The surface this nanobody covers is mostly helical, with exposed methionine, leucine and phenylalanine side chains among small residues and a few charges, and with loop and strand residues at its edges. It belongs to a YCII-related domain-containing protein from an unclassified Sphingomonas. All structures and binding effects here are computed, and only experiment could confirm them.

Target: MRNYFCKYIPPRPDFMDTLTAEEAGLLMDQRAWQSDLFSRNVIVACGPVLDPTGSYGMAIYSIPESHDIAAITVLDPMVQAKIGHYEHFPLLELTACSGSHAAI

Starting nanobody: QVQLQESGGGLVQAGGSLRLSCAASGSISNAYFAGWYRQAPGKQREFVAISLLGKTKEAGSVKGRFTISRDNAKNTVYLQMNSLEPEDTAVYYCNVMDRGLLYWGQGTQVTVSA

Modelled complex:
Amino acid sequence: MRNYFCKYIPPRPDFMDTLTAEEAGLLMDQRAWQSDLFSRNVIVACGPVLDPTGSYGMAIYSIPESHDIAAITVLDPMVQAKIGHYEHFPLLELTACSGSHAAI
Amino acid sequence: QVQLQESGGGLVQAGGSLRLSCAASGSISNAYFAGWYRQAPGKQREFVAISLLGKTKEAGSVKGRFTISRDNAKNTVYLQMNSLEPEDTAVYYCNVMDRGLLYWGQGTQVTVSA
Repeated sequence: MRNYFCKYIPPRPDFMDTLTAEEAGLLMDQRAWQSDLFSRNVIVACGPVLDPTGSYGMAIYSIPESHDIAAITVLDPMVQAKIGHYEHFPLLELTACSGSHAAI
Repeated sequence: QVQLQESGGGLVQAGGSLRLSCAASGSISNAYFAGWYRQAPGKQREFVAISLLGKTKEAGSVKGRFTISRDNAKNTVYLQMNSLEPEDTAVYYCNVMDRGLLYWGQGTQVTVSA
């Protein structure tokens, strides 16, 4: 298994303040897509990151070494619609505390 | 596990108003995403409204008529529907994301008569 830190980077810094109706619908589709991956333990941690220079979505993926992270993230409904993009960073190590439903 | 139950649907004349409620079985104060879908007979589900990080957006077809809101003290998400049209006739579903999982309600019927 390899772990990746992945960022979904919106198309603009003020994305949430300037959403179109189409982008809002795609955000809902993206939430459903990520929830499915989380339920299947493909995503092991995720959440929105409130960065003053531009907020983004983060997720930590755990996938077999034979798999390509980009082949997964291309399926994001936002990316399919050519809205925003991903950055992928392999993790040298992932350490997390135990606990099935603990909030971080 | 969060269980969601929609209510407030029914039959209304065109131009009327309804408020849908989506009651959660547990606290939603930490849920950063909630939304409403609808599905008319023989059609695919379509987006109605979202609330994400305190910001809201409605679908173009309902903009200015429908408003999503929530009351964390009551663990409830709302959809205020004004100026209803016959094409708004559908089953309305809510969803809430809690700790990475998206939970769905069972739906409430809205029927708008001409």

Numbering runs sequentially along each chain, not by an antibody scheme. In the starting model, the binder's Phe33, Phe47 and Ile50 surround target Met28. CDR2 reaches the target's stretch from Met16 to Ala24, where binder Lys55 forms a salt bridge with Asp17, and CDR3 lies along the helix from Arg31 to Ser39. Every substitution is made in the binder, and each trial is compared with the incumbent, the best design so far.

The first trial combines glycine 100 to valine with leucine 102 to arginine, and the result is a large predicted loss. Gly100 only grazes target Ser35 and Phe38, while Leu102 rests on target Ala32 and hydrogen-bonds through its backbone to Ser35. The variant has no reliable docking. Arginine near target Arg31 could be repelled, and valine could stiffen the loop, but the effects cannot be separated.

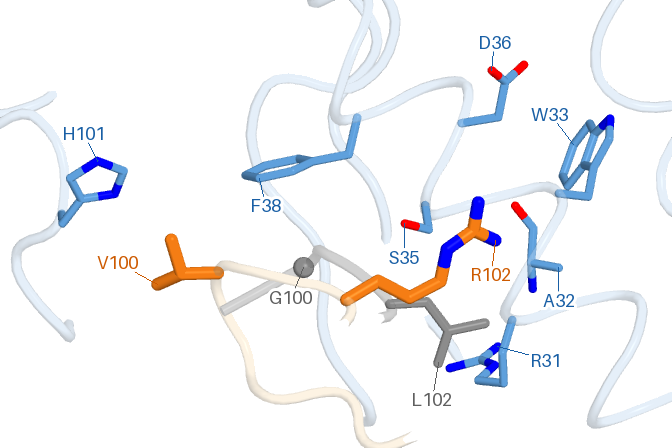
Leucine 102 to arginine and glycine 100 to valine, laid onto the earlier pose near target Arg31, Ala32, Ser35 and Phe38, with old side chains gray, new ones orange and target residues blue. These views use one predicted model apiece and draw its polar contacts as dashes; a bond that most other predictions lack is treated as absent in the text.

Glycine 35 to proline, together with glycine 100 to isoleucine, is strongly disfavored by the calculation. Both glycines make only glancing contact, Gly35 with target Met28, yet the model can no longer place the binder with confidence. Proline may disturb the strand that carries position 35, or isoleucine may crowd CDR3.

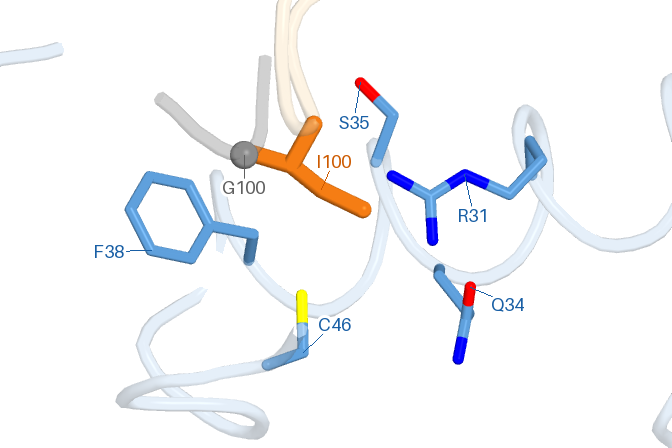
Glycine 100 to isoleucine, beside target Ser35, Phe38 and Cys46.

Leucine 101 to valine, on its own, gives a predicted loss. The leucine lies against target Phe38 and Ser39, and with valine the binding mode becomes uncertain. Since both are hydrophobic, the likely problem is valine's shorter reach or its branching next to the backbone.

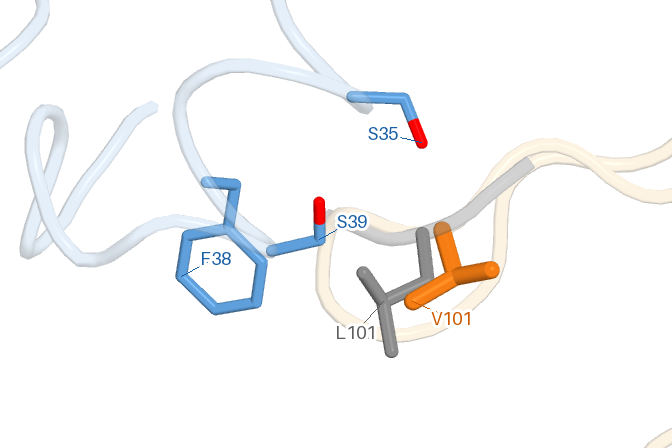
Leucine 101 to valine, with target Ser35, Phe38 and Ser39.

The calculation disfavors glycine 35 to alanine. One added methyl group, at a position that only brushes target Met28, leaves no dependable pose. I infer that the glycine provides room for the methionine or for the binder side chains around it.

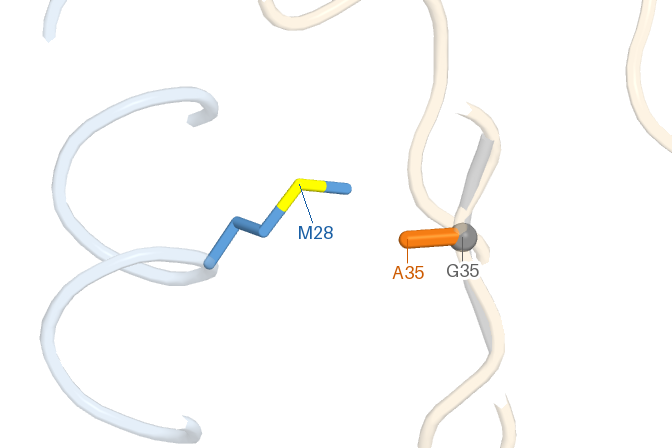
Glycine 35 to alanine, laid onto the earlier pose beside target Met28.

Leucine 53 to phenylalanine with glycine 100 to asparagine is about neutral in the calculation. Phe53 sits on target Pro48 as the leucine does. Asn100 packs against target Phe38 and Cys46 and makes hydrogen bonds from its own backbone to Ser35 and to the backbone of Cys46. Elsewhere, binder Phe47 gains target Ala21 while Ile50 loses Leu27. The added contacts bring no net predicted benefit, and the starting design remains the incumbent.

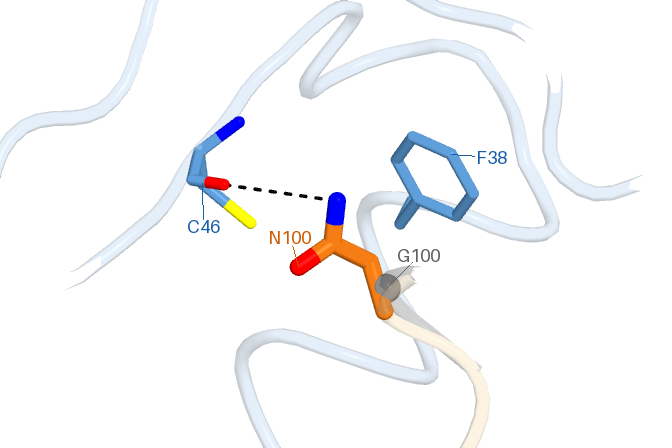
Glycine 100 to asparagine, with target Phe38 and Cys46.

Pairing tyrosine 32 to leucine with arginine 99 to glutamine brings a predicted loss. Tyr32 leans on target Pro48, whereas Arg99 scarcely reaches target Phe38 and His101, and the variant finds no convincing placement. Aromatic rings pack well on proline, so the tyrosine is a plausible suspect, though it is not tested alone.

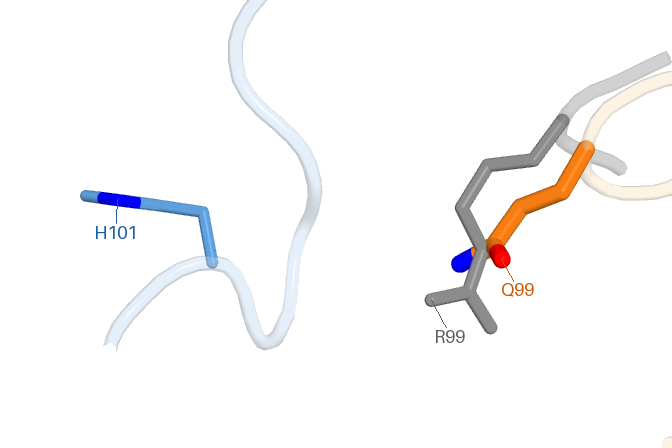
Arginine 99 to glutamine, near target His101.

Asparagine 95 to arginine plus leucine 101 to phenylalanine is heavily disfavored. Asn95 lies at the fringe of target Met28, and Leu101 covers Phe38 and Ser39. Both replacements are bulkier and could crowd the helix, but with the pose unresolved that remains a guess.

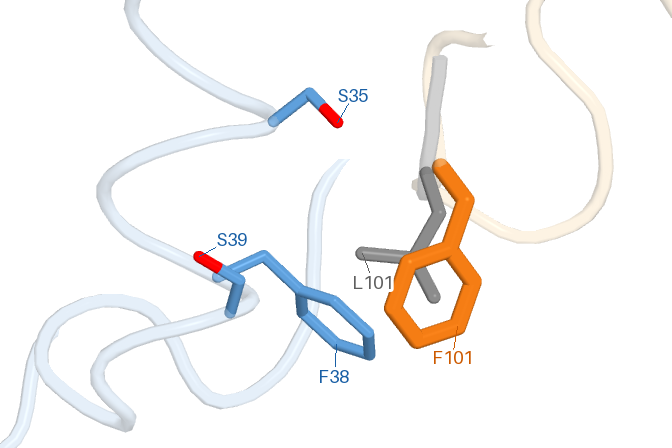
Leucine 101 to phenylalanine, with target Ser35, Phe38 and Ser39.

Isoleucine 50 to histidine produces a large predicted loss. The isoleucine nestles among target Ala24, Leu27 and Met28, a wholly nonpolar patch, and the variant cannot be docked with confidence. A flat, polar ring probably fits this patch poorly and finds no hydrogen-bond partner there.

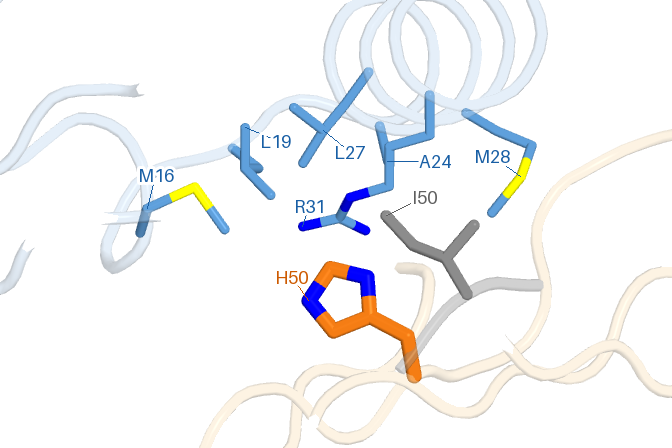
Isoleucine 50 to histidine, among target residues including Ala24, Leu27 and Met28.

With tyrosine 32 to aspartate and leucine 102 to threonine, predicted binding falls sharply. The original side chains cover target Pro48 and Ala32, respectively, and no clear binding mode survives their replacement. Both new residues are smaller and more polar, so lost hydrophobic packing at either site could be responsible.

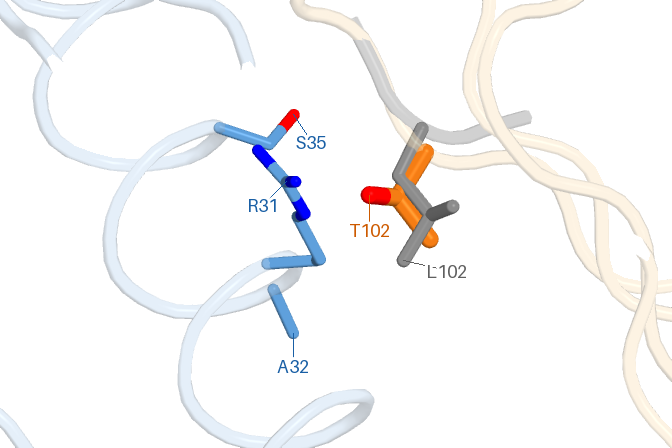
Leucine 102 to threonine, with target Arg31, Ala32 and Ser35.

Glycine 35 to lysine with leucine 101 to arginine is also strongly disfavored by the calculation. Long, charged side chains now occupy positions facing target Met28 and Phe38, and the docking is unreliable. Each position has already resisted a milder substitution, so either could account for this.

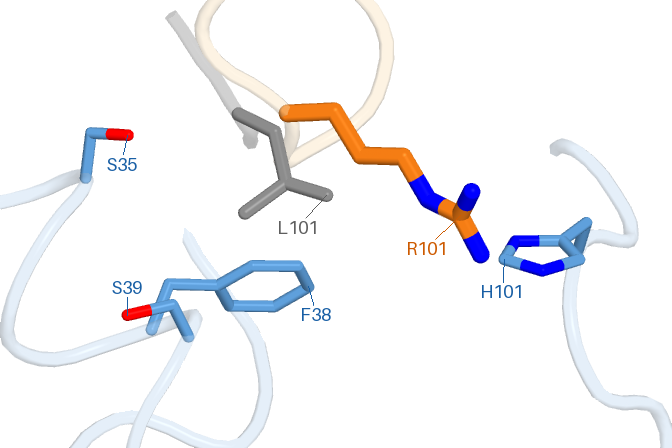
Leucine 101 to arginine, laid onto the earlier pose near target Ser35, Phe38, Ser39 and His101.

Leucine 52 to isoleucine gives a predicted gain and is carried forward in a new incumbent. Both residues pack against target Met16, so that contact does not explain the difference. Isoleucine may fit the methionine better or steady CDR2. In this incumbent's model, binder Tyr32 also hydrogen-bonds to target Arg31.

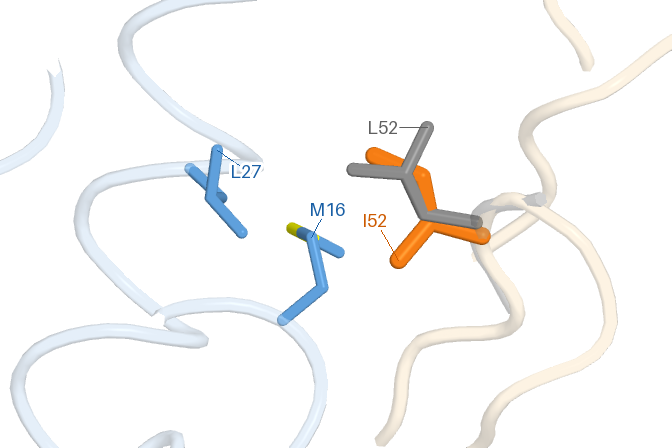
Leucine 52 to isoleucine, with target Met16 and Leu27.

Tyrosine 32 to alanine alongside lysine 57 to histidine causes a large predicted loss. Alanine lacks the ring and hydroxyl that serve target Pro48 and Arg31. Lys57 runs along target Leu19, Thr20, Ala21 and Ala24 and hydrogen-bonds to the Leu19 backbone, a reach histidine is unlikely to match. The variant has no trustworthy pose, and the blame cannot be divided.

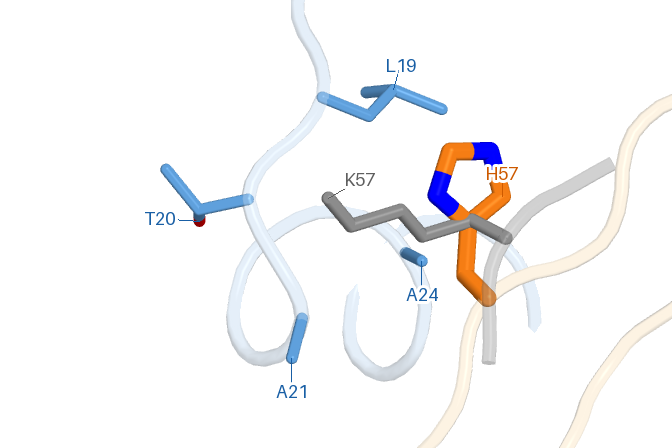
Lysine 57 to histidine, with target Leu19, Thr20, Ala21 and Ala24.

The combination of tyrosine 32 to leucine and isoleucine 50 to valine is disfavored by the calculation. Leu32 keeps target Pro48 but gives up the hydrogen bond to Arg31, and Val50 keeps Met28 but loses Ala24 and Leu27. Binder Phe47 also slips off Met28, while Gly100 gains a backbone hydrogen bond to target Ser35. Hydrophobic character alone seems insufficient when side chains become smaller.

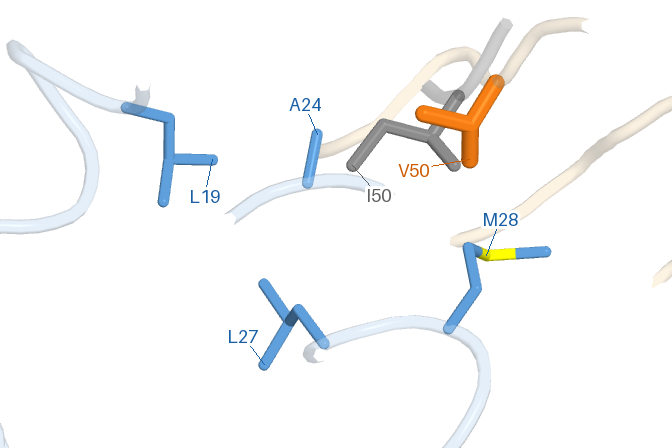
Isoleucine 50 to valine, with target Leu19, Ala24, Leu27 and Met28.

Alanine 34 to methionine with aspartate 98 to serine yields a large predicted gain, and both join Ile52 in the incumbent. Neither position holds a steady contact with the target, before or after. Instead, binder Leu53 and Lys55 pick up packing against target Met16, in the lysine's case a contact also seen at the start, while Phe47 leaves Met28. The effect is presumably indirect: methionine may fill space beneath the loops, or serine may alter the shape or charge of CDR3. Neither can be credited alone.

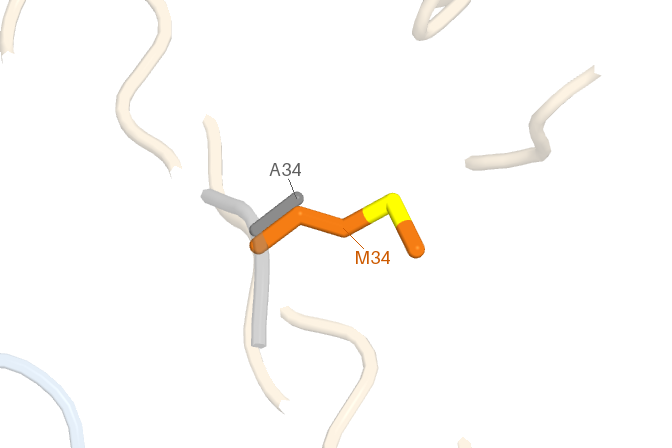
Alanine 34 to methionine, with no target residue close enough to be drawn.

Glycine 100 to serine with leucine 101 to glutamate is strongly disfavored. Both new residues touch target Phe38, but position 101 loses Ser39 and now sets a charge against an aromatic ring. Farther away, binder Ile50 loses target Leu27, and Leu53 and Lys55 lose Met16, although Phe47 regains Met28. This suggests that the whole binder shifts.

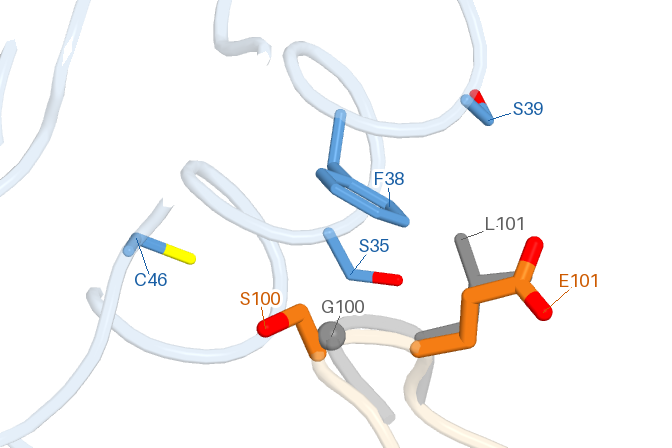
Leucine 101 to glutamate and glycine 100 to serine, with target Ser35, Phe38, Ser39 and Cys46.

Glycine 100 to alanine gives a large predicted loss. The alanine packs on target Phe38 and binder Phe47 recovers Met28, but Leu53 comes away from target Met16, Pro48 and Leu50. Size alone is a poor explanation, since the larger asparagine was tolerated in an earlier pair. The loop may need a backbone conformation that suits glycine and asparagine better than other residues.

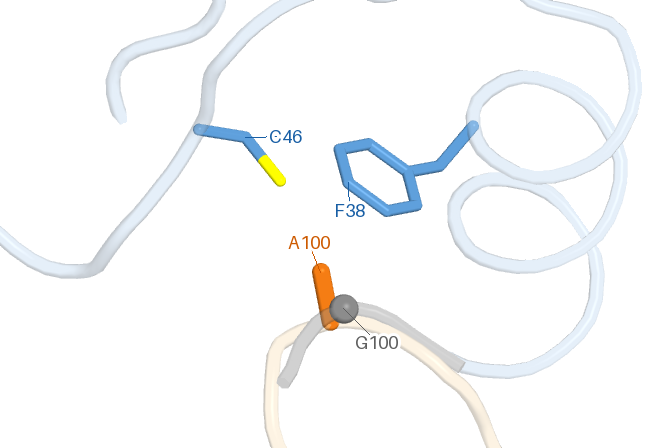
Glycine 100 to alanine, with target Phe38 and Cys46.

The best design overall carries leucine 52 to isoleucine, alanine 34 to methionine and aspartate 98 to serine. The calculation strongly favors it over the start and models its interface with confidence.

Final nanobody: QVQLQESGGGLVQAGGSLRLSCAASGSISNAYFMGWYRQAPGKQREFVAISILGKTKEAGSVKGRFTISRDNAKNTVYLQMNSLEPEDTAVYYCNVMSRGLLYWGQGTQVTVSA

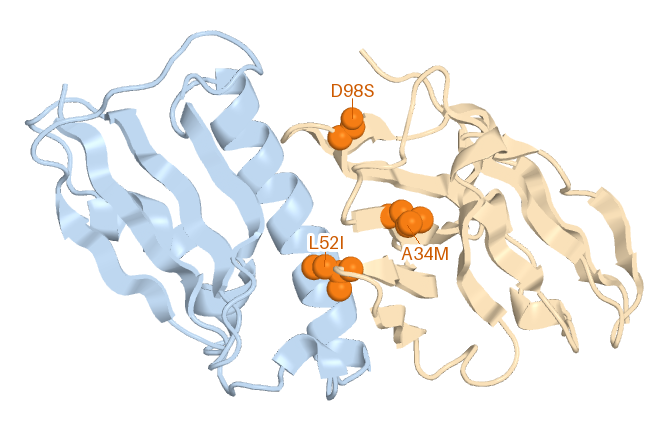
The whole final complex, with the target pale blue, the binder pale orange and the side chains that differ from the start as orange spheres.

For this target, the predictions favor well-fitted nonpolar cover over Met16, Leu27, Met28 and Phe38. In the binder, that means isoleucines at 50 and 52, leucine at 101, and Phe33 and Tyr37 against target Met28, with Phe47 on the small residues nearby. Leu53 spans target Met16, Pro48 and Leu50, while Met97 and Leu102 lie along the helix at Arg31. The modelled polar anchors are binder Tyr32 to target Arg31, Lys55 to Asp17, Lys57 to the Leu19 backbone, and the Leu102 backbone to Ser35, though none is tested in isolation.

Behind the interface, the calculation favors Met34 and Ser98 as a pair, and it favors keeping the glycines at 35 and 100. It argues against shortening the hydrophobic contact residues, putting polar or charged groups on the nonpolar patches, and filling a glycine position merely to add a contact.